# A nanobody against a GreA/GreB C-terminal domain protein

A tryptophan on a beta strand, its broad indole ring surrounded by binder side chains, is the landmark of this site. It belongs to the target, a transcription elongation factor GreA/GreB C-terminal domain-containing protein from Actinomycetota. The binder is a nanobody of 121 residues.

Target sequence: MSTKATTSRGRNRNASQALRLTPGGYSGIAERIVDIREQRLPELRPLLVDKERDERDVAEFERLLVEANDLEALLAEAEIMTDDDLAFDGRIEVGMRVKVSMADGSHDWVRIVHPAEAFLDGERISQTSPLATALVGARKSDAVWVAAPSGVWSCTVLDVDPSVIDG

Starting nanobody: QVQLQESGGGLVQAGGSLRLSCAASGRTFSLNIVGWFRQAPGKEREFVAAIILSEGITNYADSVKGRFTISRDNAKNTVYLQMNSLKPEDTAVYYCAASSPGSPGNRIQYWGQGTQVTVSS

In silico complex, binder last:
């Protein structure tokens, strides 16, 4: 994969060579591809040949086709994380679930993941998000500063579940 | 190699004001975020306010918004917490807290010893 349309190459290959997804992330993306290619695109295809076709349907078809192609290329290069890949020493790493106490007192579980699988549910947060950036490397009981353009907050690590497996 | 020293605590009547100071010494050029926490007897430590030193971006706990102001004097390596309209509920030990940038992120690495604030009704 090497172009913006079909490849991931836009920067140093060594900097991006280790694409790692949780098992649930890999499966969820694979299911999204199947949904696009076997359900969504076939539903739209007849609408594209109509003389009075809706340009919104054309745009959606093209968007979905690009999305499916991009996701397939992503999965072709992805490695699936396993619990054996993480030598848990108490430090939060990408793939793990973390229970946090937010500044407003609420408690939430989050799973730190590659951006490509962050869309799969509300618990997943991208490893590039401000919260995930603050949490990686922290330990249970640590307080961290979460710095975002909208402001700076603290949260406290209440618990760490080091398993990359949903469930 | 950063040490934080709070000062400015004390006893004050409800409705009064105090200004806390957090003086940083050591490798202070490495700090990126400084803030304040407080802990009342029998309660968990809670966030009060923080400032991103490079950009001046601040934030406050809802319970203190409009009454407390965090600020920095770069020349003195000091962060202040101006506390106005104090309430008995503000009674706590106030801690200064700071982080340095590093991989991986903004863990709070430095804590002061705390300064007592007591607000009498």

Every structure and every effect on binding described here is computed, not measured. Numbering runs sequentially along each chain and follows no antibody scheme.

In the starting model, that tryptophan, Trp145, meets the binder's Ile33 in CDR1, Ala50 in CDR2, Asn106 and Ile108 in CDR3, and Phe37 and Phe47 in the framework. On a neighbouring strand, target Val152 lies against Ile33 and several CDR2 residues. Each step makes one mutation in the template, meaning the best design so far.

## The CDR3 loop and the CDR2 flank

What does S103N, in CDR3, do to the design? It ranks about the same, and the template is unchanged. The binder's Ser103 has no lasting contact with the target, and the slightly longer asparagine only grazes target Gly137. Exchanging small polar side chains probably matters little this far out on the rim.

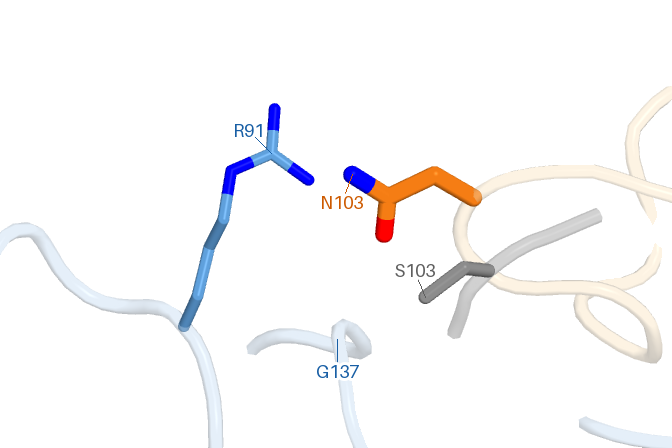
S103N near target Arg91 and Gly137, with the old binder laid onto the new pose, the old side chain gray, the new one orange and target residues blue. Throughout, dashed lines are the polar contacts of just the one model drawn; a bond that most other predictions lack is treated as absent in the text.

How does I52N, in CDR2, fare? It is predicted to impair binding, so Ile52 stays. The isoleucine rests against target Val152, a pairing of two branched hydrocarbons, whereas the asparagine variant cannot be placed reliably on the target. A polar amide is plausibly a poor partner for the valine.

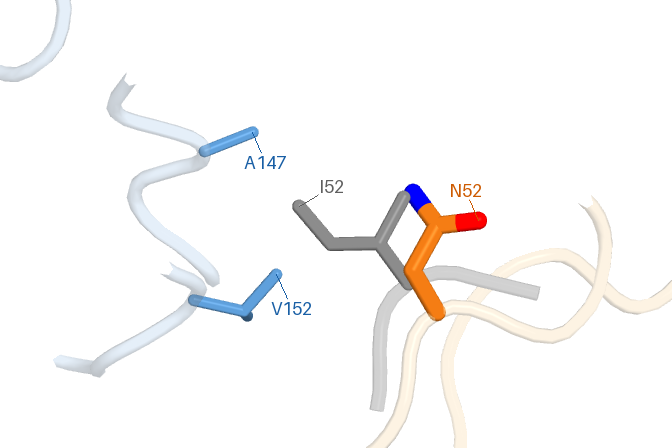
I52N, shown with target Ala147 and Val152.

What follows from P104W, in CDR3? The variant ranks lower and is set aside. The binder's Pro104 sits against Gly137 in a target loop, and with tryptophan the model finds no dependable pose. Proline restricts its own backbone and can lie close to a glycine, so the mutation may cost both loop shape and fit.

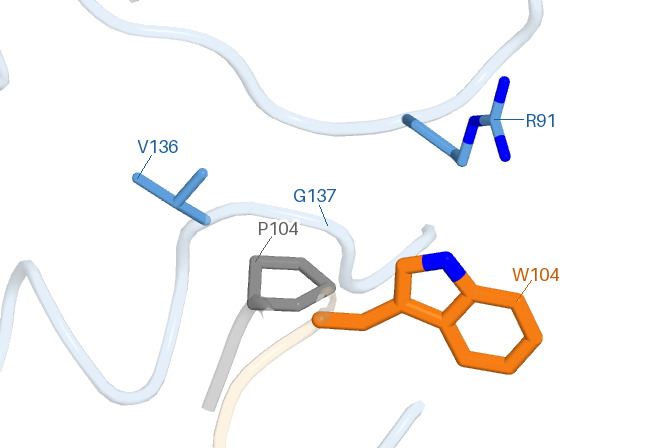
P104W beside target Arg91, Val136 and Gly137.

Where does T58H, in CDR2, leave the design? It ranks higher, and His58 enters the template. Threonine and histidine both merely brush target Gly151 and Val152. A small hydroxyl-bearing side chain has become an imidazole ring, but the contacts do not explain the gain.

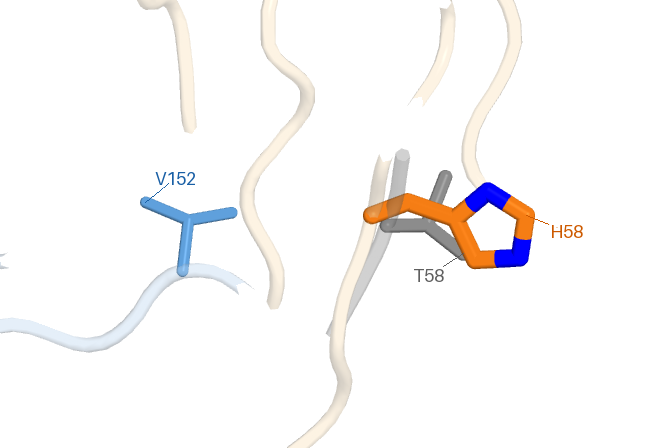
T58H, shown with target Val152.

## CDR3 along the Trp145 strand

What is the effect of I108W, in CDR3? It is predicted to be severely damaging, and the template keeps Ile108. This isoleucine forms a backbone hydrogen bond with target Ala143 and nestles against Ala143, Val144 and Trp145. The tryptophan variant has no trustworthy pose, perhaps because an indole is too bulky to let the two backbones stay together.

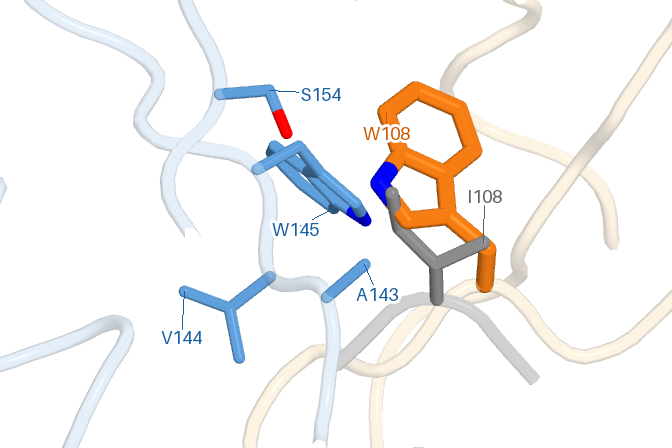
I108W among target Ala143, Val144, Trp145 and Ser154.

How does the design respond to G105K, also in CDR3? The mutation is predicted to improve binding and is carried forward with His58. The binder's Gly105 skims target Thr133 and Ala134, both in a helix, as well as Val136. Lysine stays in light contact with the helical pair and grazes Trp145 in place of Val136, while binder Pro104 gains contact with target Ala138. No salt bridge appears, so the benefit may come from a subtle resettling of the loop once the flexible glycine is gone.

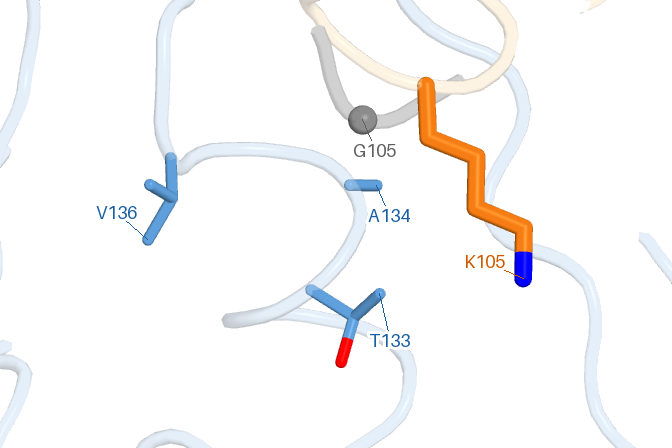
G105K near target Thr133, Ala134 and Val136.

What about N106V, one position along? It ranks lower, and the template stays as it is. Like the asparagine, valine lies against target Trp145 and shares a backbone hydrogen bond with it, and it even adds contact with target Ala134. The contacts therefore leave the loss unexplained, although branching so near the backbone might suit this stretch of loop poorly.

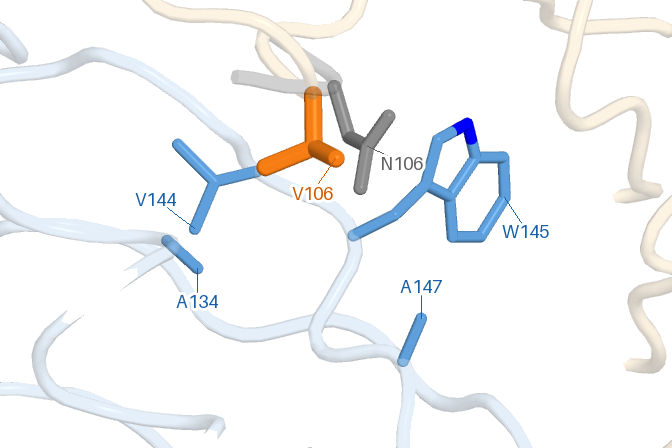
N106V with target Ala134, Val144, Trp145 and Ala147.

What happens with A97T, at the base of CDR3? It is predicted to impair binding and is dropped. Alanine and threonine each make only marginal contact with target Trp145, so the contacts offer no clear cause. The added hydroxyl and methyl groups may be awkward to accommodate in the nanobody itself.

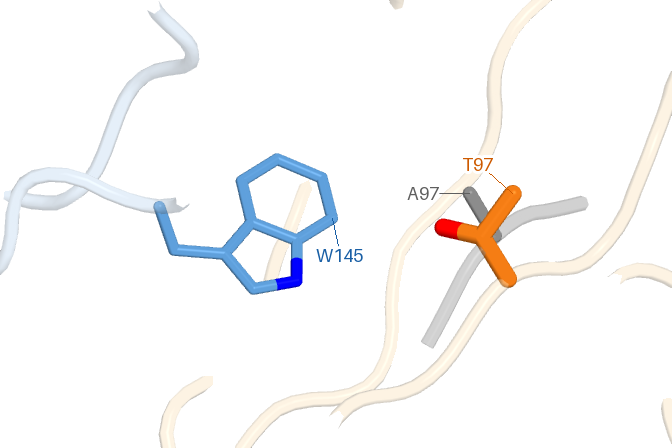
A97T, shown with target Trp145.

How does I108A, in CDR3, compare with the template? It ranks far lower, so Ile108 remains. Alanine preserves the backbone hydrogen bond to target Ala143 and still meets Ala143 and Trp145, but it no longer reaches Val144. Binder Pro104 also loses target Ala138. New contacts elsewhere do not compensate: binder Glu44 hydrogen-bonds to target Ser101 and His107, and binder Trp111 settles against Ala143. Taken with I108W, this suggests that the position needs a side chain of intermediate size as well as its backbone bond.

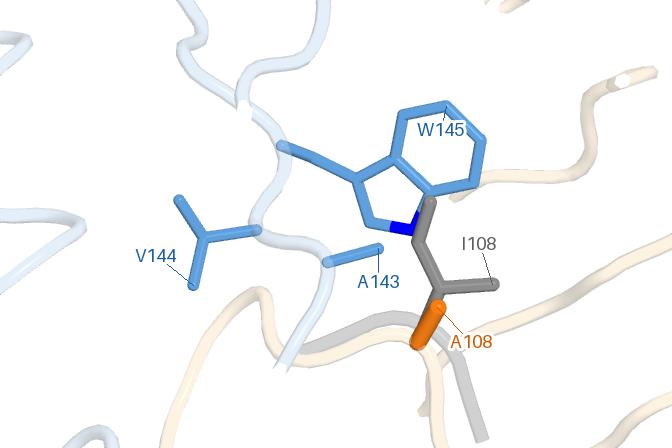
I108A beside target Ala143, Val144 and Trp145.

What comes of N106Y, in the same loop? It is predicted to be advantageous, and Tyr106 joins His58 and Lys105 in the template. Tyrosine retains the asparagine's backbone hydrogen bond and contact with target Trp145, and extends to target Ala147. Since valine fares worse here, hydrophobicity alone is an unlikely explanation. The reach and flat shape of the ring seem to suit this part of the strand.

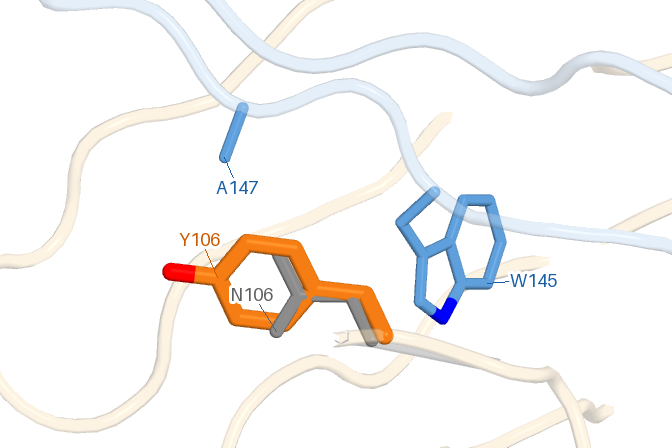
N106Y with target Trp145 and Ala147.

And what does Y106P do at that position? It is predicted to impair binding greatly, and tyrosine is retained. Where Tyr106 covers target Trp145 and Ala147 and bonds to the Trp145 backbone, the proline variant yields no reliable complex. Proline lacks both an aromatic ring and a backbone NH, and its restricted geometry probably disturbs the pairing with the target strand.

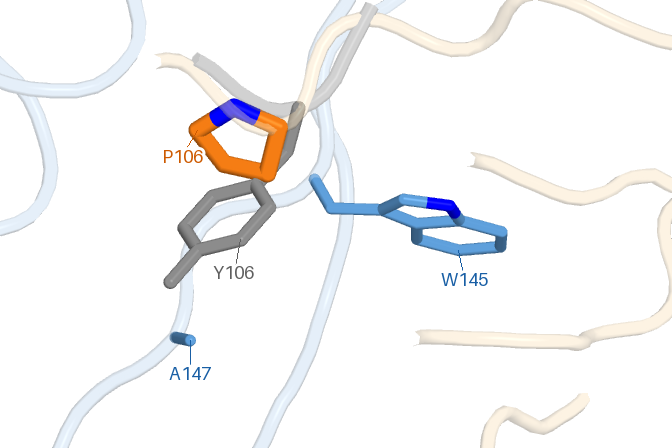
Y106P with target Trp145 and Ala147.

## The surface around Trp145

How does S99N, in CDR3, turn out? It is predicted to be tolerated, with about the same rank, and the template keeps Ser99. Serine only brushes target Trp145, whereas asparagine makes fuller contact, and binder Tyr106 gains contact with target Thr133 and Ala134. Extra contacts alone evidently do not ensure a higher rank.

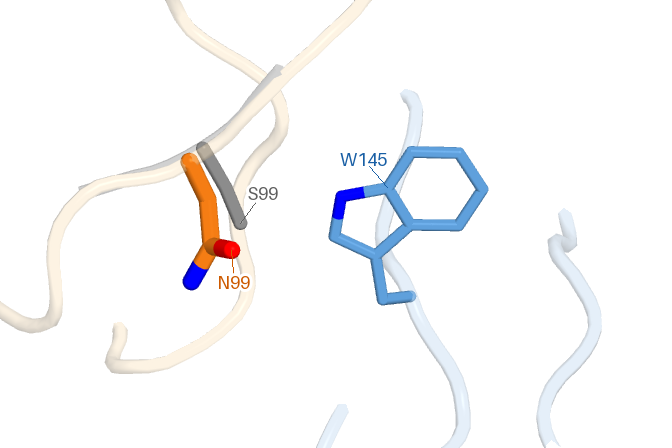
S99N, shown with target Trp145.

What is the result of I33W, in CDR1? The design ranks far lower and is discarded. The binder's Ile33 spans target Trp145 and Val152, but tryptophan keeps only Trp145. The pose shifts, separating binder Ala50 and Ile52 from Val152, and binder Phe47 from target Ala103. The large ring appears to act as a wedge that lifts its neighbours off the target.

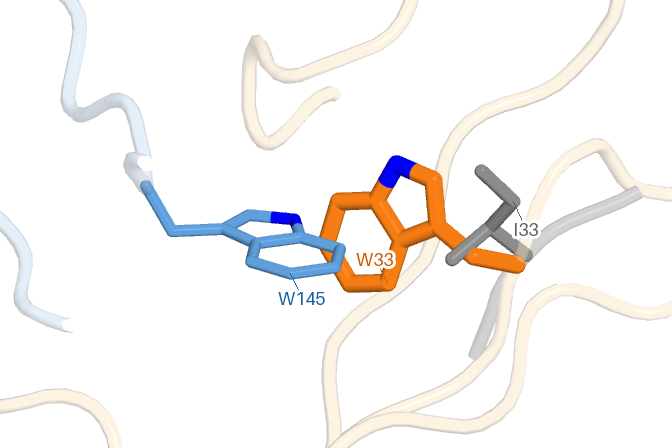
I33W beside target Trp145, with the old binder laid onto the new pose.

Where does I108D, in CDR3, stand? It is predicted to be highly damaging and is not adopted. Isoleucine lies along target Ala143, Val144 and Trp145, while the aspartate variant cannot be positioned with confidence. A carboxylate would probably have to shed water against these nonpolar residues, with no opposite charge to offset the cost.

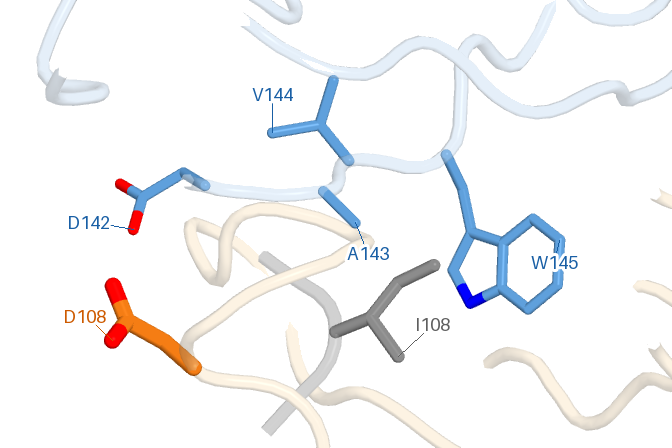
I108D near target Asp142, Ala143, Val144 and Trp145, with the variant laid onto the earlier design's pose.

What does G35E, in CDR1, bring? It ranks far lower, leaving Gly35 in place. The glycine makes only faint contact with target Trp145, and no convincing pose emerges with glutamate. Having no side chain may be what matters here, since a long, charged one could intrude on the space the target's indole needs.

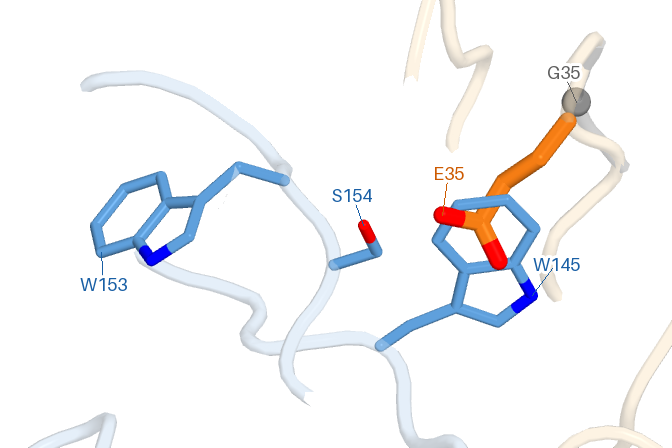
G35E near target Trp145, Trp153 and Ser154, with the variant laid onto the earlier design's pose.

## The whole interface

The best design carries T58H, G105K and N106Y. It ranks far higher than the starting nanobody, and its interface is predicted with moderate confidence.

Final nanobody: QVQLQESGGGLVQAGGSLRLSCAASGRTFSLNIVGWFRQAPGKEREFVAAIILSEGIHNYADSVKGRFTISRDNAKNTVYLQMNSLKPEDTAVYYCAASSPGSPKYRIQYWGQGTQVTVSS

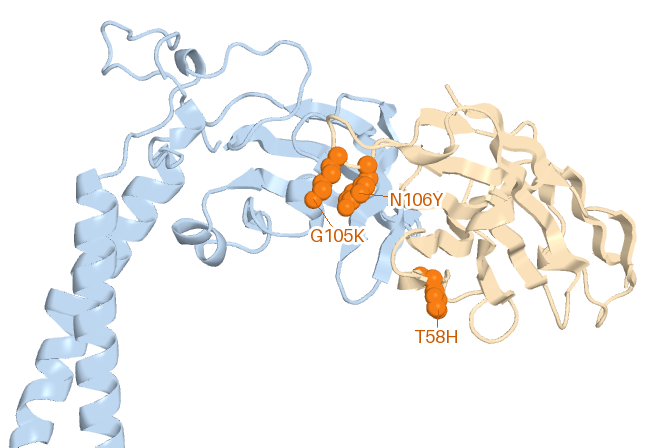
The final complex, with the target pale blue, the binder pale orange and the side chains changed by T58H, G105K and N106Y as orange spheres.

The predictions favor a close-fitting, nonpolar cradle for target Trp145 and Val152. The binder's Ile33, Phe37, Phe47, Ala50 and Ile52 supply it, and Asn59 adds a hydrogen bond to the Val152 backbone. Of these, only positions 33 and 52 are varied, and both do better with isoleucine.

Along the target strand, they favor backbone hydrogen bonds from binder positions 106 and 108, with a ring such as tyrosine's at 106 and a medium-sized aliphatic side chain, isoleucine, at 108. At the rim they prefer Pro104, His58 and Lys105, the last two for uncertain reasons.

They disfavor very bulky residues at binder positions 33, 104 and 108, a small or acidic one at 108, valine or proline at 106, and a polar amide at 52. Gly35 and Ala97 appear best left small, light as their contact with the target is.